A nanobody against a DUF2283 domain-containing protein

One phenylalanine stands out on the target, a DUF2283 domain-containing protein from Bacteroidota. It sits on a strand just past a run of acidic residues, and the framework of the starting nanobody gathers around it. Binding was never measured here; every structure and outcome is a computed prediction.

Target: MIEAVFISYKDGYFKFLFETGEEMVFEEVHPRALKQYDLKNDKSLIGKSFLVSFIEVIEDADEDFVIYRIESLKPL

Starting binder: DVQLVESGGGLVQPGGSLRLSCAASGFTLSSYNVGWFRQAPGKEREFIGSITSILGSIFYAVSEKGRFTISRDNSKNTLYLQMNSLRPEDTAVYYCAASLGGFRRKSIDYWGQGTLVTVSS

This is the structural model for those sequences.
Amino acid sequence: MIEAVFISYKDGYFKFLFETGEEMVFEEVHPRALKQYDLKNDKSLIGKSFLVSFIEVIEDADEDFVIYRIESLKPL
Amino acid sequence: DVQLVESGGGLVQPGGSLRLSCAASGFTLSSYNVGWFRQAPGKEREFIGSITSILGSIFYAVSEKGRFTISRDNSKNTLYLQMNSLRPEDTAVYYCAASLGGFRRKSIDYWGQGTLVTVSS
Repeated sequence: MIEAVFISYKDGYFKFLFETGEEMVFEEVHPRALKQYDLKNDKSLIGKSFLVSFIEVIEDADEDFVIYRIESLKPL
Repeated sequence: DVQLVESGGGLVQPGGSLRLSCAASGFTLSSYNVGWFRQAPGKEREFIGSITSILGSIFYAVSEKGRFTISRDNSKNTLYLQMNSLRPEDTAVYYCAASLGGFRRKSIDYWGQGTLVTVSS
């Protein structure tokens, strides 16, 4: 897991700024994590830090080859 | 002025090896998720594998595991694909791509022009 700040949810993408200085967008967040942290609707989460883990998901669809999904979020 | 340029393609005999390069200019490759794809004539583009920006985690498509190795040299701003035990079925145009997220046709992906690999005796 790695520390990151939640930046935004926009156009179906979750953006985080990681402690290493890189930004990454995620196409999905595991339903359990979204139930605990409503990143889509709870604006108080913008700017909050989390320990983040994610996986790569290979898509068969013609439009999407590879997406990234957050598997867990833990509070700091 | 952002570019990805693949090189190292060519004609190789079955059982041979090739190393492809993907040089980035106009941006820092290590700030992006980067990956290799290929497209054989008459077929859809196929994912080979990728490296994430955050931890440098490497993922391979299941079908390509064991013969291909992806690596990155940040000092040269270059992504590599080492292909071993090549077969005629590996004949394709090979592409590299960069994205802050996943790789989708309509997203903010940067794609190279491709380099042709032909495996034939």

Numbering is sequential along each chain and follows no antibody scheme. That phenylalanine, target Phe65, meets binder Phe37, Arg45 and Trp111. The binder's third loop, CDR3, hydrogen-bonds through its backbone to target Val25, Glu27, Glu63, Phe65 and Val66. In CDR2, binder Ile54 rests among target Ile2, Phe18, Glu22, Met24 and Phe54. Each design makes swaps in the incumbent, the best binder so far.

The first design swaps serine 31 to proline, serine 50 to tyrosine and leucine 100 to tyrosine, which pushes predicted binding sharply downward. In the incumbent, Ser31 grazes target Glu22 and Glu23, Ser50 hydrogen-bonds to target Glu56, and Leu100 pairs backbones with target Val25. The variant cannot be placed reliably, so no single swap can be blamed.

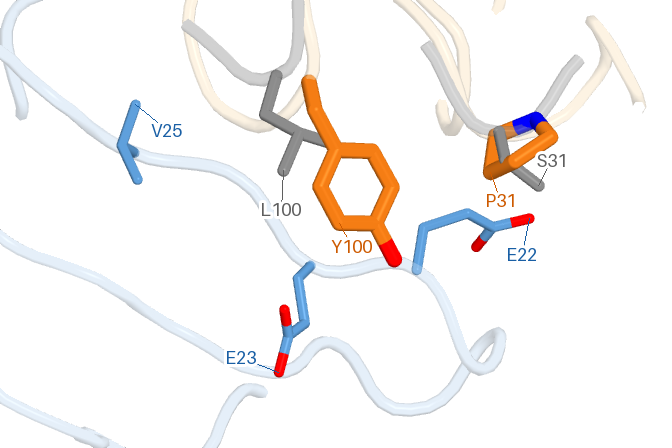
Leucine 100 to tyrosine and serine 31 to proline, overlaid on the earlier pose, with old side chains gray, new ones orange, and target Glu22, Glu23 and Val25 blue. Each close-up shows one of several predicted models, with close polar atoms joined by dashes; the discussion ignores those that don't recur across predictions.

Phenylalanine 59 to isoleucine, glycine 102 to lysine and arginine 104 to glutamine: a far worse predicted binder, with no dependable pose. The original residues supply packing against target Glu56, a backbone hydrogen bond to target Glu27 and a salt bridge with target Asp64, respectively. Neutral glutamine cannot keep that bridge.

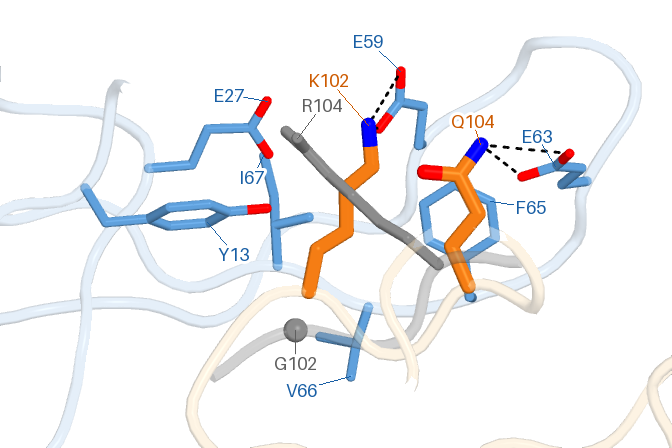
Arginine 104 to glutamine and glycine 102 to lysine, near target Tyr13, Glu27 and Phe65.

With serine 50 to lysine, leucine 55 to isoleucine and phenylalanine 59 to arginine, the binder's modelled hold is weaker. Lys50 gains a salt bridge with target Glu56 and a hydrogen bond to target Tyr68, Arg59 leans on target Ile58, and Ile55 makes no lasting contact. However, binder Phe37 and Arg45 leave target Phe65, a loss that may outweigh the new polar contacts.

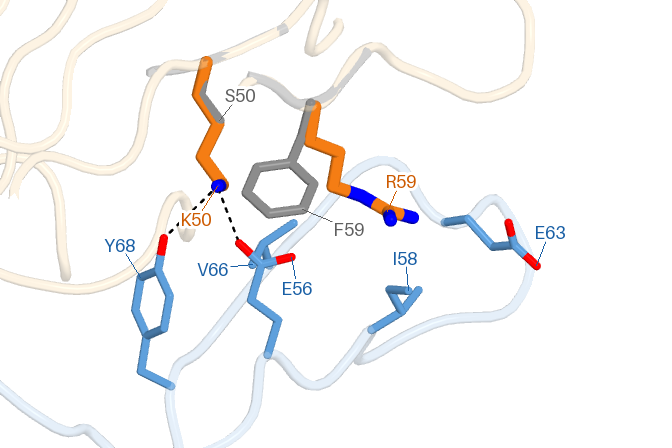
Serine 50 to lysine and phenylalanine 59 to arginine near target Glu56, Ile58 and Tyr68, with the old binder overlaid on the new pose.

The arginine 104 to histidine variant is predicted to associate about as readily as the incumbent, and is not kept. His104 gives up the salt bridge with target Asp64 but hydrogen-bonds to target Glu27 and touches target Tyr13 and Phe65, apparently an even trade.

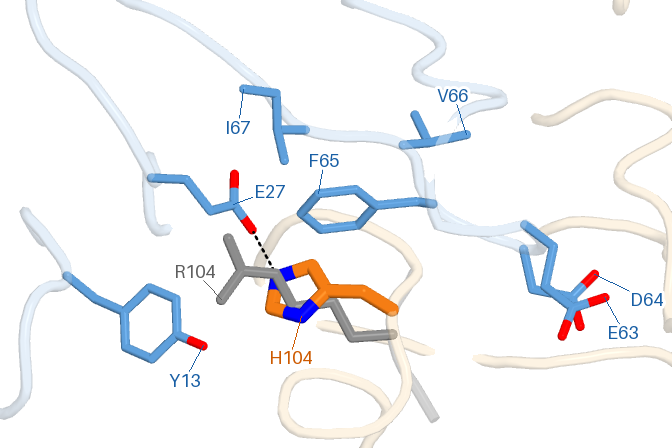
Arginine 104 to histidine, among target Tyr13, Glu27, Asp64 and Phe65.

Swapping serine 31 to asparagine, leucine 100 to tyrosine and glycine 102 to aspartate yields a binder expected to grip far less firmly. No credible complex emerges. Aspartate may be repelled by target Glu27, the partner of the glycine backbone, or may simply not fit.

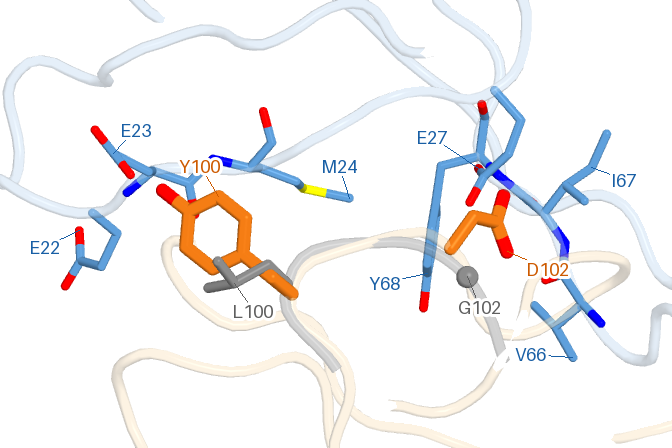
Leucine 100 to tyrosine and glycine 102 to aspartate, overlaid on the earlier pose near target Met24, Glu27 and Tyr68.

Together, leucine 100 to tyrosine, phenylalanine 103 to tyrosine and arginine 105 to lysine push predicted binding steeply downward. All three original residues pair with the target's backbone, Phe103 doing so at target Phe65 and Val66. Two swaps look conservative, yet the pose becomes uncertain, leaving the cause unresolved.

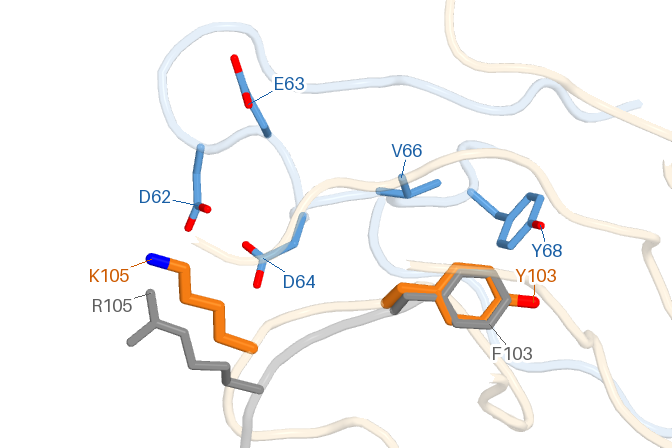
Phenylalanine 103 to tyrosine and arginine 105 to lysine, beside target Asp62, Glu63 and Val66.

Phenylalanine 59 to tyrosine, glycine 102 to valine and phenylalanine 103 to methionine: a much worse binder in the prediction, without a settled pose. Branched valine may crowd the approach to target Glu27, while methionine removes the ring that lies against target Val66.

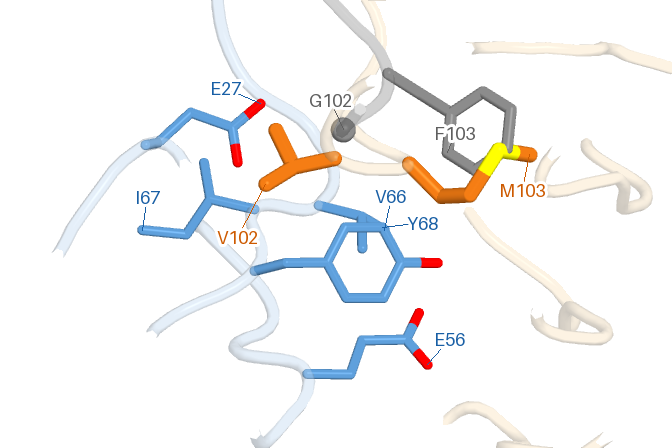
Glycine 102 to valine and phenylalanine 103 to methionine, overlaid on the earlier pose near target Glu27 and Val66.

With leucine 100 to lysine, arginine 104 to valine and serine 107 to leucine, the computed hold is far stronger, and this design becomes the incumbent. Lys100 keeps the backbone bond to target Val25, and Val104 still touches target Asp64 without a salt bridge. Where serine had no stable contact, Leu107 covers target Tyr13, Val25 and Glu27. Binder Arg105 also gains a salt bridge with target Glu63 and a backbone hydrogen bond to target Asp64. Burying nonpolar surface under leucine plausibly helps, though the three swaps share the credit.

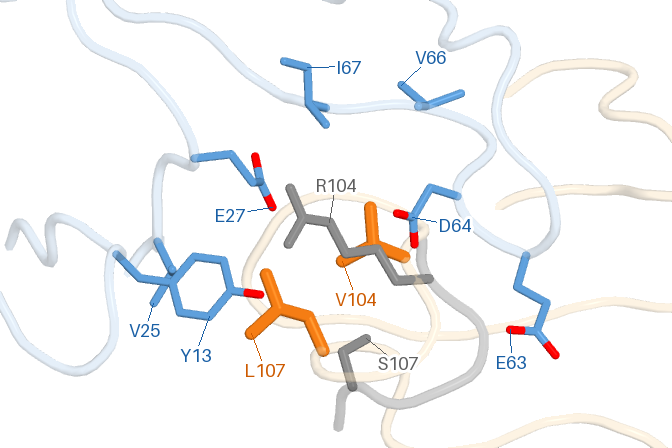
Arginine 104 to valine and serine 107 to leucine, with target Tyr13, Val25, Glu27 and Asp64.

The glycine 102 to isoleucine variant is expected to associate far less readily than the new incumbent. This swap alone leaves no trustworthy pose. The backbone bond to target Glu27 probably depends on a close approach, or a bend in the loop, that suits a residue with no side chain.

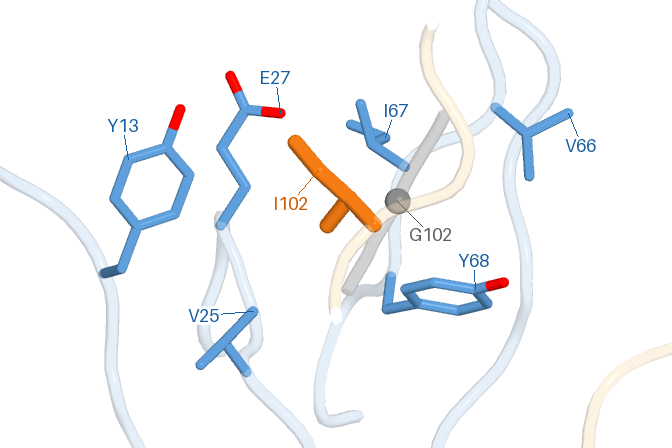
Glycine 102 to isoleucine, near target Val25, Glu27 and Ile67.

Swapping glycine 101 to valine, phenylalanine 103 to leucine and leucine 107 to phenylalanine yields a much looser predicted grip. Gly101 only brushes target Val25, Glu27 and Tyr68, and Leu107 fills space nearby. Extra bulk could dislodge the loop, but without a reliable pose that remains a guess.

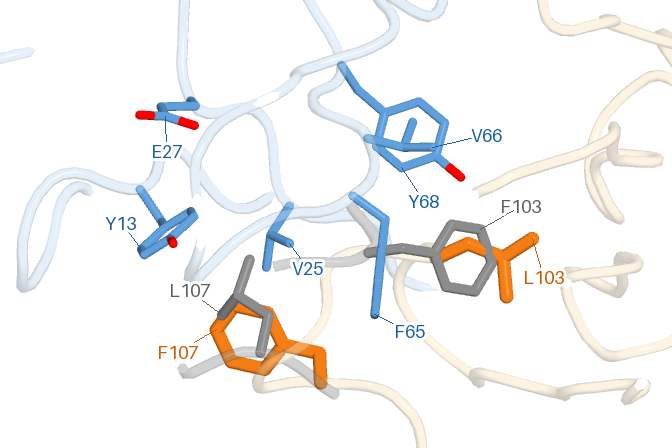
Phenylalanine 103 to leucine and leucine 107 to phenylalanine, with target Tyr13, Val25 and Val66.

Combining serine 30 to alanine, asparagine 33 to methionine and phenylalanine 103 to arginine pushes computed binding far downward. In the incumbent, Ser30 skims target Glu22 and Asn33 rests on target Tyr68. The variant has no convincing placement, perhaps because arginine brings a charge to nonpolar target Val66.

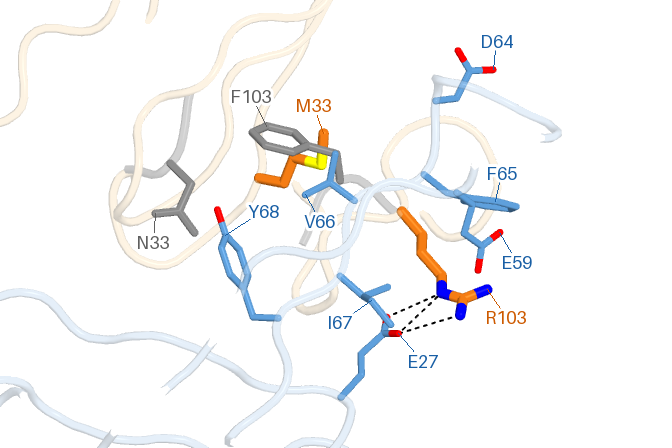
Phenylalanine 103 to arginine and asparagine 33 to methionine, near target Phe65, Val66 and Tyr68.

Leucine 107 to lysine: a worse predicted binder. Lys107 still reaches target Tyr13 and Val25, but loses the packing against target Glu27 and forms no salt bridge with it. Despite that nearby acid, the patch seems to prefer a branched, nonpolar side chain.

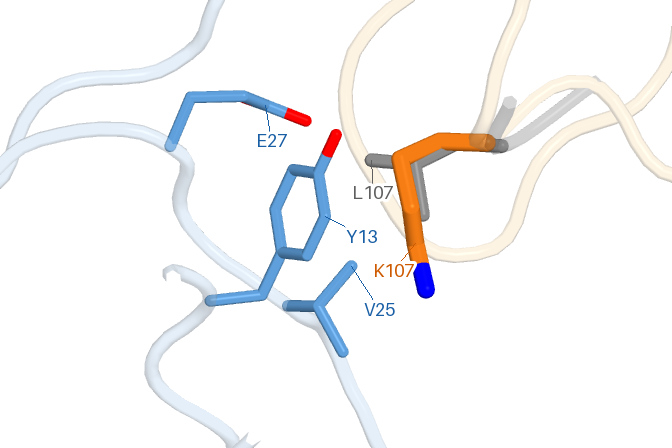
Leucine 107 to lysine, against target Tyr13, Val25 and Glu27.

In the glycine 102 to histidine variant, the modelled hold is far weaker. The incumbent's backbone bond to target Glu27 gives way to an uncertain pose. A polar ring fares like isoleucine, suggesting that space or backbone shape matters here more than polarity.

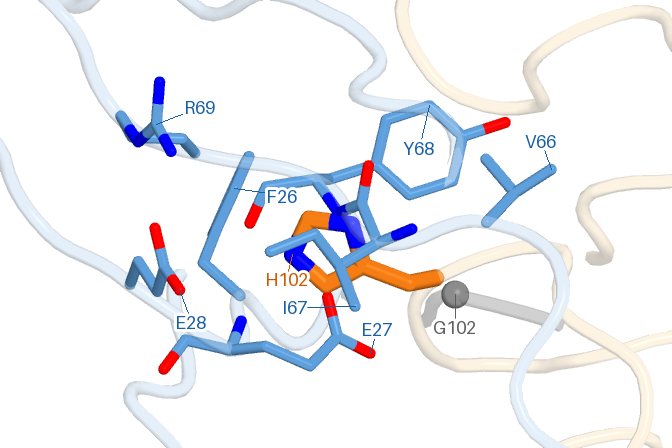
Glycine 102 to histidine, overlaid on the earlier pose near target Glu27, Ile67 and Tyr68.

The design with valine 34 to methionine, isoleucine 58 to threonine and lysine 106 to aspartate is predicted to associate more readily, and becomes the incumbent. Binder positions 34 and 58 make no persistent target contact before or after, and Asp106 touches target Tyr13 less than lysine did. Binder Ser50 loses its bond to target Glu56, and binder Ile54 leaves target Ile2. The contacts do not explain this gain.

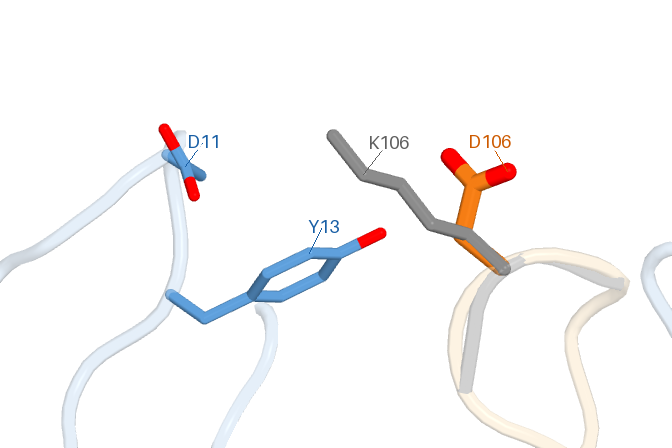
Lysine 106 to aspartate, beside target Asp11 and Tyr13.

Threonine 52 to asparagine yields a binder expected to grip more firmly, and it takes over as incumbent. Threonine merely rests against target Tyr68, whereas Asn52 hydrogen-bonds to it and contacts target Phe54. Binder Leu55 now meets that phenylalanine too, and binder Ile54 regains target Ile2. The amide's longer reach may help seat the whole of CDR2.

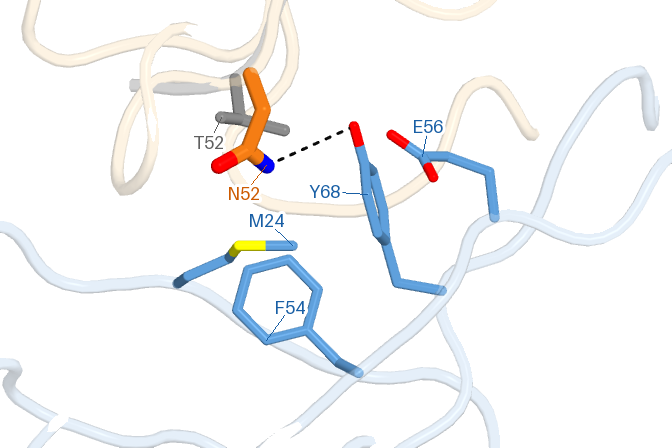
Threonine 52 to asparagine, among target Met24, Phe54, Glu56 and Tyr68.

Swapping asparagine 52 to arginine, glycine 102 to alanine and phenylalanine 103 to serine drives predicted binding sharply downward, leaving no clear pose. The binder loses the amide that bonds to target Tyr68 and the ring now lying on target Phe65. Even alanine may be too large at 102, though this design cannot isolate that.

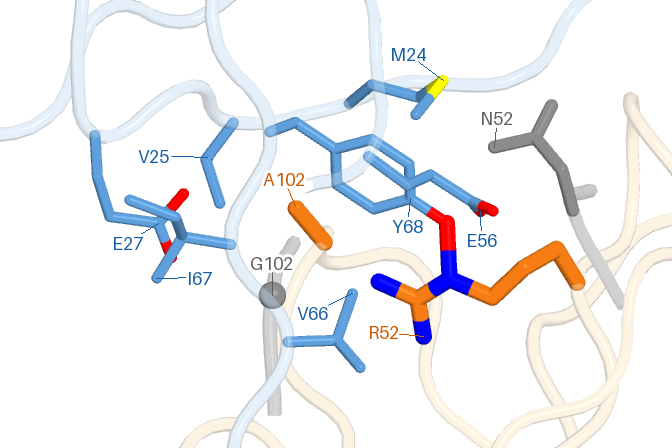
Asparagine 52 to arginine and glycine 102 to alanine, near target Glu27, Glu56 and Tyr68.

Serine 31 to histidine, glycine 102 to isoleucine and arginine 105 to lysine: a far worse computed binder that cannot be placed with confidence. The incumbent's Ser31 hydrogen-bonds to target Glu22, and its Arg105 forms a salt bridge with target Glu63. Both may matter, but isoleucine at 102, damaging alone in an earlier design, could be enough.

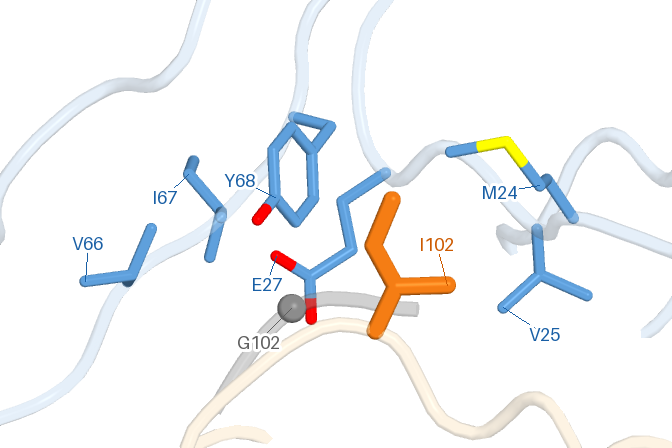
Glycine 102 to isoleucine, with target Val25, Glu27 and Val66.

With serine 53 to asparagine, isoleucine 54 to phenylalanine and lysine 100 to tyrosine, the predicted hold is much weaker. Asn53 hydrogen-bonds to the backbone of target Glu23, and Tyr100 still pairs with target Val25. The new phenylalanine keeps isoleucine's partners and adds target Phe54 and Thr20. Yet binder Asn52 and Leu55 both leave target Phe54, and the bond from Asn52 to target Tyr68 disappears. The larger ring may displace its neighbours, so added contacts need not mean a better fit.

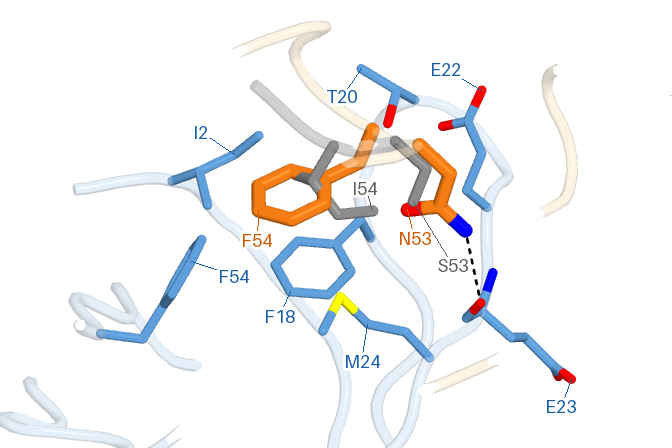
Isoleucine 54 to phenylalanine and serine 53 to asparagine, among target Phe18, Thr20, Glu23 and Phe54.

The aspartate 106 to serine variant is modelled to associate about as readily as the incumbent, which stays. Ser106 turns a glancing contact with target Tyr13 into a hydrogen bond, and binder Phe103 picks up target Val66. The new bond may do little more than replace one to water.

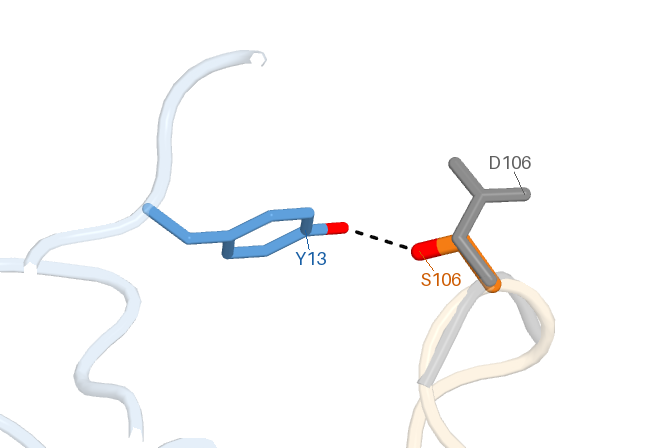
Aspartate 106 to serine, beside target Tyr13.

The best design overall is the one that introduces threonine 52 to asparagine. It also carries Met34, Thr58, Lys100, Val104, Asp106 and Leu107, and is predicted to bind far better than the start, with a confidently modelled interface.

Final binder: DVQLVESGGGLVQPGGSLRLSCAASGFTLSSYNMGWFRQAPGKEREFIGSINSILGSTFYAVSEKGRFTISRDNSKNTLYLQMNSLRPEDTAVYYCAASKGGFVRDLIDYWGQGTLVTVSS

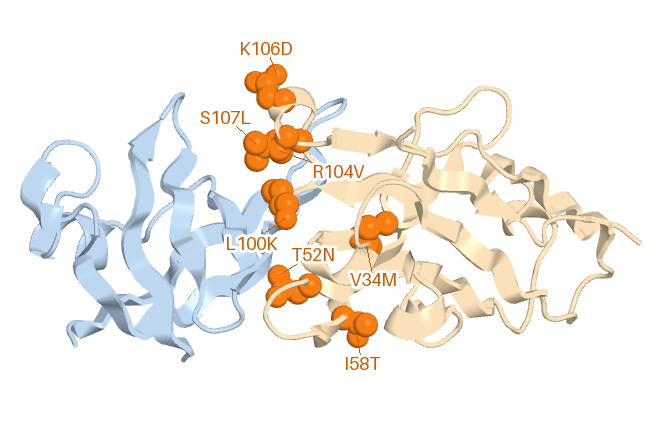
The final complex, with the target pale blue, the binder pale orange and side chains that differ from the start as orange spheres.

The predictions favor a CDR3 whose backbone stays bonded to the target through positions 100, 102, 103 and 105. Glycine at 102 is the clearest requirement. Phenylalanine at 103 and arginine at 105, facing target Phe65 and Glu63, look worth keeping, although neither is swapped alone. Leucine at 107 suits the patch around target Tyr13 and Val25 better than lysine, while 104 needs no positive charge and 106 accepts aspartate or serine.

Elsewhere, they favor asparagine at binder position 52 to bond with target Tyr68, aliphatic side chains at 54 and 55, and framework Phe37, Arg45, Phe47 and Trp111 around target Phe65. They argue against adding a side chain at 102 and, less certainly, against tyrosine at 100, extra bulk at 54, and polar contacts gained at the cost of that framework packing.